# Substitutions in a minibinder against a DUF4893 domain-containing protein

The target is a DUF4893 domain-containing protein from Alphaproteobacteria.

Target sequence: MLKRALIFLGSAALLAAPASAQLREAALPDILQSYKDCFAATDSGSISASSLEELGWARATMRDGDGSTIEDGPIIYGHSERAPIIILSNLSSDGFCVVNARIESFDTYNEFKAAFGGKLPDANENGEILFGAQGRIVQIAPTGSREAPAMRLVVGTRTENK

Starting binder: MSDYKKYFQDKLKNGTPEEKEKYQRIKEQMEFVKILSKGIFIGIGYYEEQDDYSVYAYHEEGEPPDELFIRMKFKGRTYYIKIN

A model of the two together, with the target as the first chain:
């Protein structure tokens, strides 16, 4: 049942995969800029796709099995100059902006944390840190694995007038 | 966990019908993001199939070499995603 598909695709078909087809590792400056861009997209009580697009983020295409464009899910953004991916939740009155970044090592994540000058709360059992910044709730976390390290930053829409 | 997780779970259980629908959508979008991120981080050749989702990351022959393609099934719907 699975034998042909696994043998065919898992070992031979990926031999010549282009190096640039995988998500590239992000440098800390690009991660910090993508984090700031999420604040522009969440500066009100709802998400702003136009704010990201004005900052150079371009929508990935998303289609169903019939080839029709899917428009009622999260919006996935790439940037021609930066390796991180942004995913924007499209909700009527609330939402979130997620930065996903592949990183060279978890030292990059530790450097991102250090940018807060030691003021971050302790991580939970899953390594997630939840805090308030500029009127939003923010979660940061190391993700991926030792072999493919990554990080996630989640910025919620502004919660109140503060 | 945090006050935010408790807030979400309270709205899912005890909210108005509109609140329950909204927070259920947020929960599902976060699950979608988690599954999609596995395909993005691991890249070409990643394949995972479970009862309630699947994800396959690949490159299409003849396309620009920096494009990543993801086929994903989630909550009964199939998504074909082209990144960059």
């Amino acid at each position: 049942m699975l034998k042909r598909a696994l043998i065919f695709l898992g070992s031979a078909a990926l031999l010549a995969a282009p190096a640039s087809a995988q998500l590239r590792e992000a440098a800390l400056p690009d991660i910090l800029q993508s984090y700031k861009d999420c604040f522009a997209a969440t500066d009100s009580g709802s998400i702003s796709a136009s704010s990201l697009e004005e900052l150079g983020w371009a929508r990935a295409t998303m289609r169903d099995g019939d080839g029709s464009t899917i428009e009622d899910g999260p919006i996935i953004y790439g940037h021609s100059e930066r390796a991180p991916i942004i995913i924007l939740s499209n909700l009527s009155s609330d939402g979130f902006c997620v930065v996903n970044a592949r990183i060279e090592s978890f030292d990059t994540y530790n450097e991102f944390k250090a940018a807060f000058g030691g003021k971050l709360p302790d991580a939970n059992e899953n390594g997630e840190i939840l805090f308030g910044a500029q009127g939003r709730i923010v979660q940061i976390a190391p993700t991926g694995s030792r072999e493919a390290p990554a990080m996630r930053l989640v910025v919620g829409t502004r919660t109140e007038n503060k | 966990m945090s006050d935010y997780k408790k807030y979400f779970q309270d709205k899912l259980k005890n909210g108005t019908p509109e609140e329950k629908e909204k927070y259920q959508r947020i929960k599902e979008q976060m699950e979608f993001v988690k599954i999609l991120s596995k395909g993005i981080f691991i890249g070409i050749g990643y394949y995972e199939e479970q009862d309630d989702y699947s994800v396959y990351a690949y490159h299409e022959e003849g396309e620009p070499p920096d494009e990543l393609f993801i086929r994903m099934k989630f909550k009964g719907r199939t998504y074909y995603i082209k990144i960059n």

All structures and binding effects here are computed, not measured.

## The end of helix 2, strand 4 and the loops

Q: Binder I42, in helix 2, has no lasting contact with the target. Does the I42N variant gain or lose predicted affinity relative to the starting design?

A: It is predicted to gain a great deal and becomes the parent, the design carried forward for comparison. N42 only grazes target Q22, so its contacts do not explain so large a change.

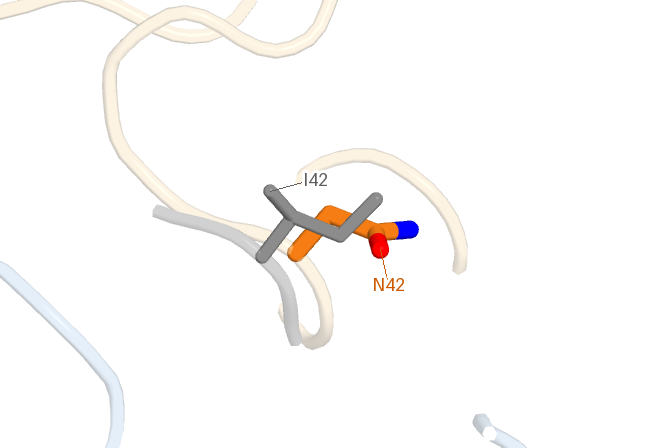
I42N, with the old side chain gray and the new one orange; target residues, blue in close-ups, are too distant to appear here. The close-ups each come from a single predicted structure, whose polar contacts are dashed; a bond that most other predictions lack is treated as absent in the text.

Q: Binder Y7, in helix 1, brushes target R158. Y80, in strand 4, makes a backbone hydrogen bond with target R63 and rests on D64 and G65. Are Y7E and Y80L predicted to give weaker binding?

A: No, comparable binding is predicted, and the parent stays. E7 has no persistent contact, while L80 keeps target D64 and the backbone bond, which suggests that the ring is dispensable.

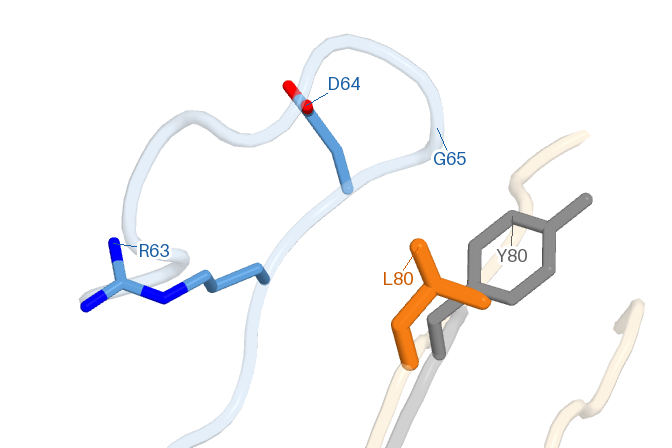
Y80L beside target R63, D64 and G65.

Q: Binder Y4, in helix 1, lies against target I137, loop residue H59 has no regular partner, and Y80 pairs with the backbone of target R63. Are Y4K, H59Y and Y80P together expected to increase affinity?

A: No; a large decrease is expected, and the parent stays. The variant cannot be placed reliably on the target. Proline lacks a backbone NH and may disrupt the strand pairing, although the other substitutions could contribute.

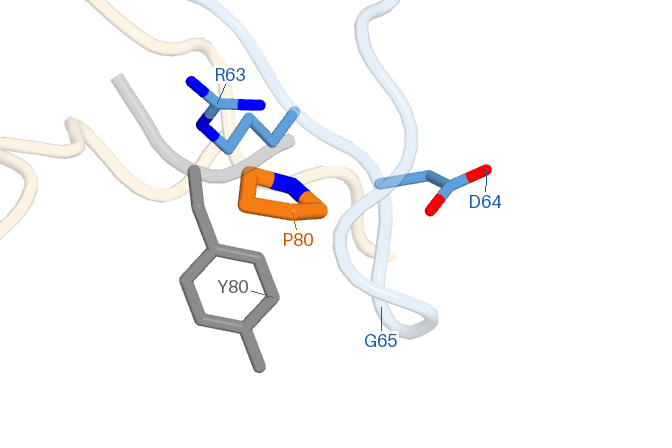
Y80P overlaid on the parent's pose, with target R63, D64 and G65.

Q: Binder F41, in helix 2, touches target N100 and A150, loop residue I44 touches target A21, and Y80 runs along target R63 to G65. With F41N, I44P and Y80L, would the modelled complex be more or less stable?

A: More stable, by prediction, and this becomes the parent. N41 hydrogen-bonds to target N100 and makes a backbone hydrogen bond with R102. P44 adds target Q22, and L80 keeps the strand pairing. An amide plausibly suits the polar surroundings of position 41, but its contribution is not isolated.

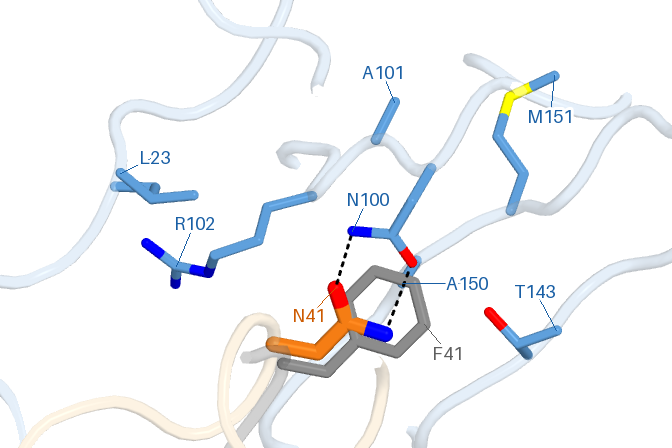
F41N among target residues including N100, R102 and A150.

Q: Binder loop residue P65 shares a backbone hydrogen bond with target A21. What is the expected effect of P65T on binding?

A: Essentially none is expected, so the parent stays. T65 loses that bond, and binder H59 also leaves target A21, implying that these loop contacts contribute little.

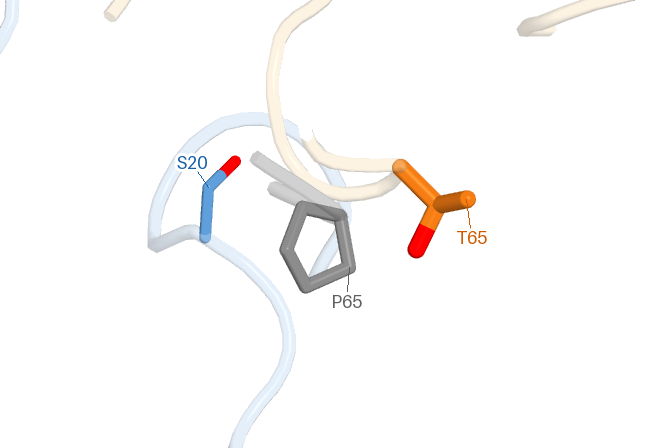
P65T near target S20.

## The helices and the neighboring strand

Q: Binder Y7 now has no stable contact, while K22, in helix 2, forms a salt bridge with target D94. Are Y7E and K22S a help, a hindrance or neither?

A: A predicted help, and both enter the parent. S22 hydrogen-bonds to target S93, and E7 skims target N161. In helix 1, Y4 gains target F131, while K5 gains target L130 and a salt bridge with E128. The helix may be seated better. Y7E appeared earlier in a neutral pair, which points toward K22S, but neither is tested alone.

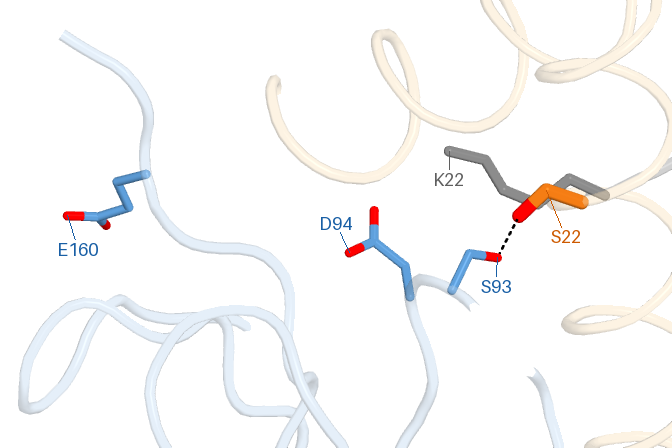
K22S with target S93, D94 and E160.

Q: Binder Q29, in helix 2, contacts target P74, L91 and F96 and hydrogen-bonds to the backbone of N90. H59 has no steady partner, and I81, in strand 4, sits on target M62 and I76. Is a variant with Q29M, H59Y and I81M expected to gain or lose affinity?

A: It loses predicted affinity and is set aside. M29 keeps its packing but lacks the hydrogen bond, Y59 meets target P18, and M81 retains both partners. Losing the polar anchor at position 29 is one possible cause.

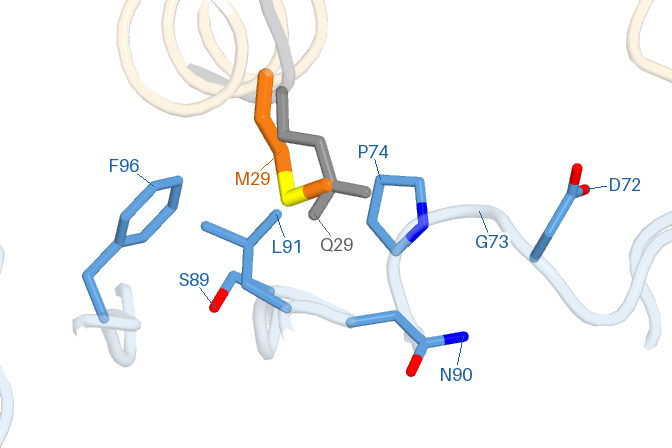
Q29M among target residues including P74, N90, L91 and F96.

Q: Binder N41 hydrogen-bonds with target N100 and R102, and I81 spans target M62 and I76. Would poorer binding be expected with N41L and I81V?

A: No, similar binding is expected, and the parent stays. L41 lies against target N100, A101, R102 and A150 and makes a backbone hydrogen bond with Q22. V81 keeps only target M62. The new contacts may offset those lost, so asparagine seems not to be essential at position 41.

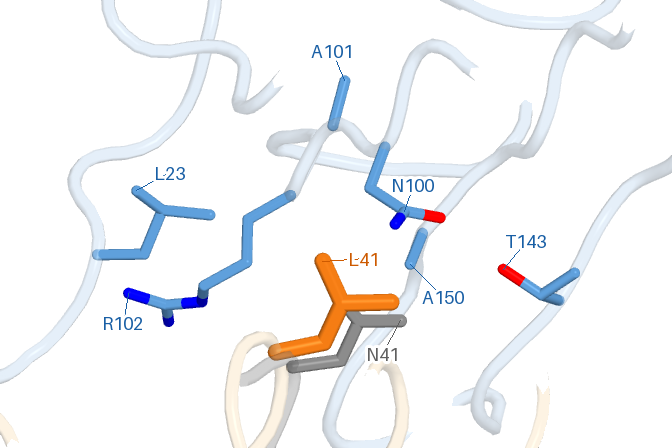
N41L with target residues including N100, A101, R102 and A150.

Q: Binder I26, in helix 2, nestles against target L91, D94 and F96. L68, in strand 3, just reaches target L23, and Y79, in strand 4, covers target M62 and I70. Are I26V, L68V and Y79G expected to increase affinity?

A: No; a large decrease is expected, and none is kept. V26 loses target D94, V68 rests on target L23, and G79 makes only glancing contacts. Glycine removes the ring from a hydrophobic patch and tends to loosen strands, making it the likeliest cause, though an unproven one.

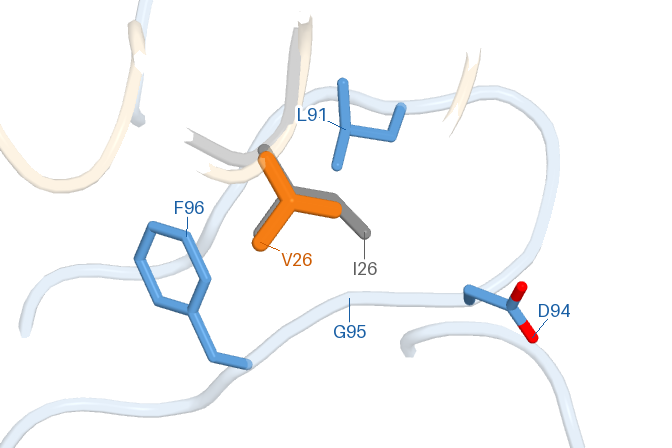
I26V beside target L91, D94, G95 and F96.

Q: Binder R77, in strand 4, leans on target I70 and forms a salt bridge with D72. Would R77K make the modelled complex more or less stable?

A: About equally stable in the prediction, so the parent stays. K77 hardly reaches target D72, suggesting that arginine's contacts here matter little.

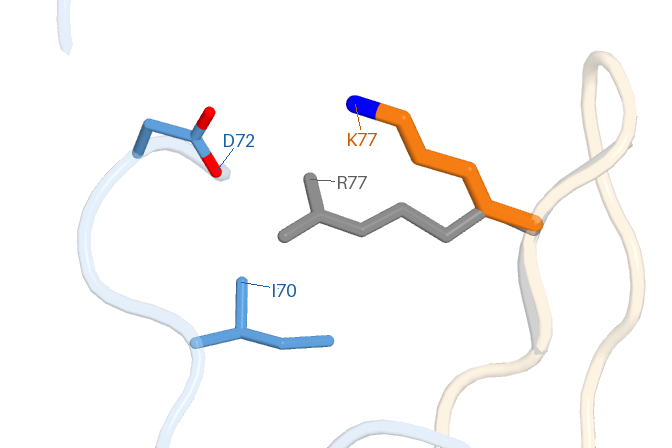
R77K with target I70 and D72.

Q: In helix 2, binder I26 contacts target L91, D94 and F96, and F32 contacts target P74. Loop residue E67 has no lasting partner. What is the expected effect of I26L, F32P and E67A?

A: They are expected to diminish binding and are dropped. L26 keeps only target F96, P32 still meets target P74, and A67 grazes target A21. Binder Q29 loses its bond to target N90. Proline may distort the helix, or leucine may fit less well.

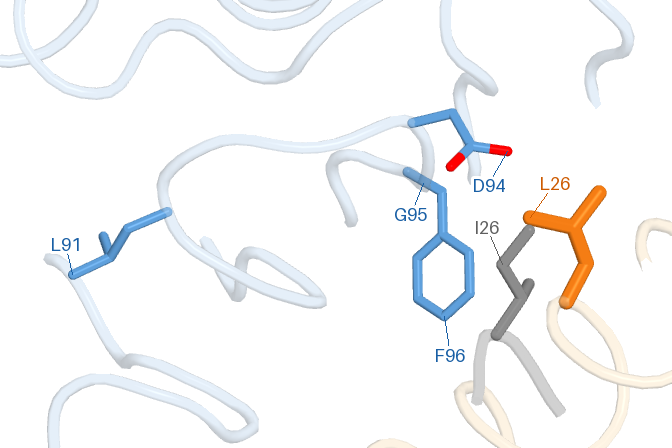
I26L beside target L91, D94, G95 and F96.

Q: Binder S2, near the N-terminus, brushes target L130. Y4 lies on target L130, F131 and I137 and hydrogen-bonds to E160 and the G132 backbone. R25, in helix 2, touches target L91. Do S2I, Y4V and R25W help, hinder or do neither?

A: They hinder predicted binding, and the parent stays. I2 gains target I137 and W25 adds target D72, but V4 loses target F131 and the hydrogen bonds. The loss of tyrosine's reach and hydroxyl may outweigh the added packing, though the effects cannot be separated.

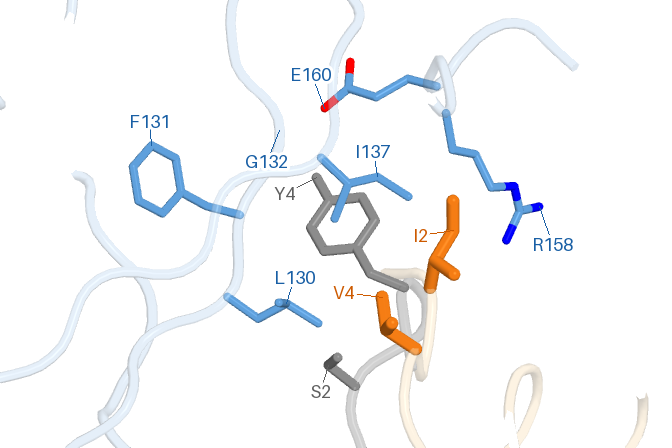
Y4V and S2I with target residues including L130, F131, G132, I137 and E160.

## Along helix 2 and the outlying loops

Q: In helix 2, binder Y23 lightly contacts target D94 and R158, and S37 hydrogen-bonds to target N100. H59 has no regular partner. With Y23E, S37Q and H59T, is predicted affinity gained or lost?

A: A loss is predicted, so the parent stays. Q37 hydrogen-bonds to target N100 and R152, E23 puts a negative charge near target D94, and T59 remains unengaged. Binder K34 and N41 lose their packing against target R152 and R102, respectively. Charge repulsion or crowding by glutamine could be responsible.

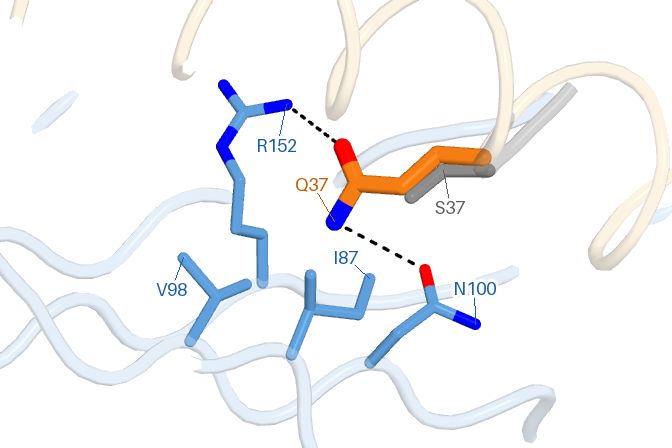
S37Q with target I87, V98, N100 and R152.

Q: Binder I26 sits against target L91, D94 and F96. Is the I26M variant predicted to bind less well than the parent?

A: No, comparable binding is expected, and I26 stays. M26 retains the same partners, presumably because its flexible hydrophobic chain adapts to the site.

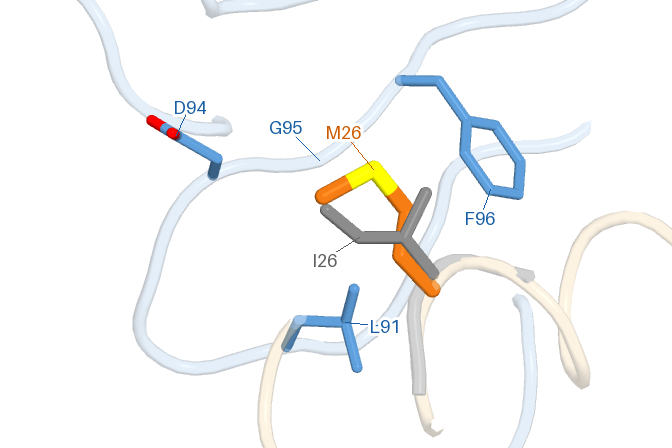
I26M beside target L91, D94, G95 and F96.

Q: Binder E67 makes no persistent contact from its loop. Is E67R expected to increase affinity?

A: No; little change is expected, and the parent stays. R67 also lacks a steady partner, which probably explains why reversing the charge is tolerated.

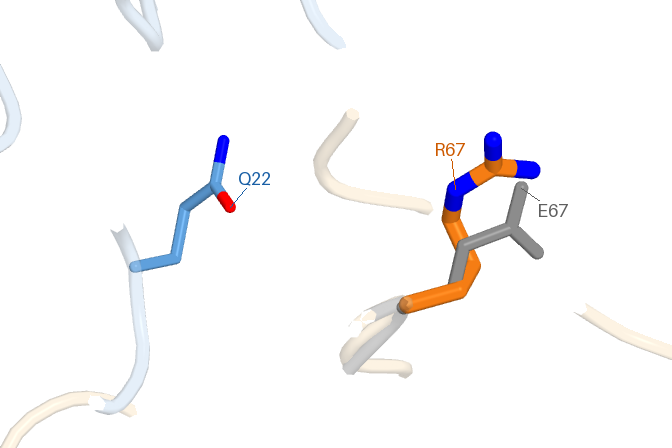
E67R near target Q22.

Q: Binder L36, in helix 2, rests on target I76, while E67 is unengaged. Would L36I and E67S make the predicted complex more or less stable?

A: About equally stable, as modelled, so neither is kept. I36 still contacts target I76, and S67 only skims target S20. Either hydrophobic isomer apparently serves at position 36.

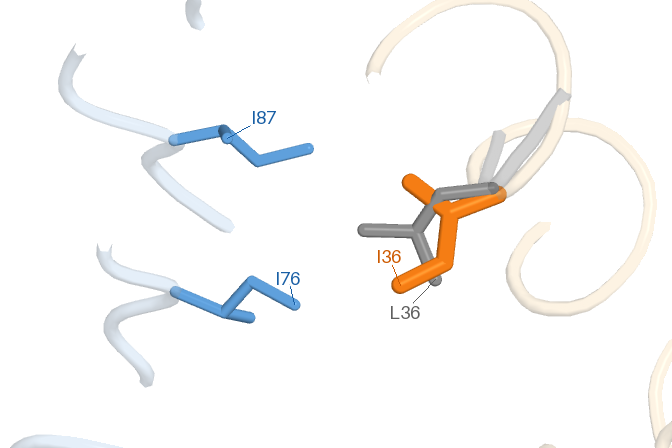
L36I with target I76 and I87.

## The whole interface

The best design overall carries Y7E, K22S, F41N, I42N, I44P and Y80L. It is predicted to bind far better than the start, and its interface is modelled with confidence.

Final binder: MSDYKKEFQDKLKNGTPEEKESYQRIKEQMEFVKILSKGINNGPGYYEEQDDYSVYAYHEEGEPPDELFIRMKFKGRTYLIKIN

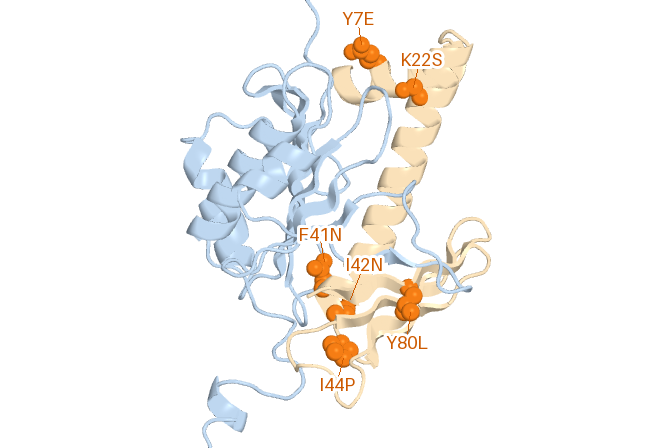
The final complex, with the target pale blue, the binder pale orange and side chains that differ from the start as orange spheres.

The predictions favor a helix 2 with a hydrophobic face: binder I26, M30, F32, V33, L36 and I40 cover target P74, I76, I85, I87, L91, F96 and V98. Methionine is tolerated at position 26 and isoleucine at 36. Polar binder residues accompany this face, with S22 bonding to target S93, Q29 to the target N90 backbone, and S37 and N41 to target N100. Leucine also appears acceptable at 41. Asparagine is strongly favored over isoleucine at 42, for reasons the contacts leave open.

In helix 1, the predictions appear to favor tyrosine at binder position 4, where it both packs and hydrogen-bonds. Binder strand 4 pairs its backbone at 80 and 82 with target R63 and T61, while an aromatic residue at 79 and an aliphatic one at 81 cover the patch around target M62. Binder positions 65, 67 and 77 tolerate the substitutions tried.

The cautions are inferences from combined substitutions. The predictions favor avoiding proline within binder helix 2 or strand 4, glycine at 79, an acidic residue at 23 near target D94, extra bulk at 37, and loss of the hydrogen bonds made by binder Y4 and Q29.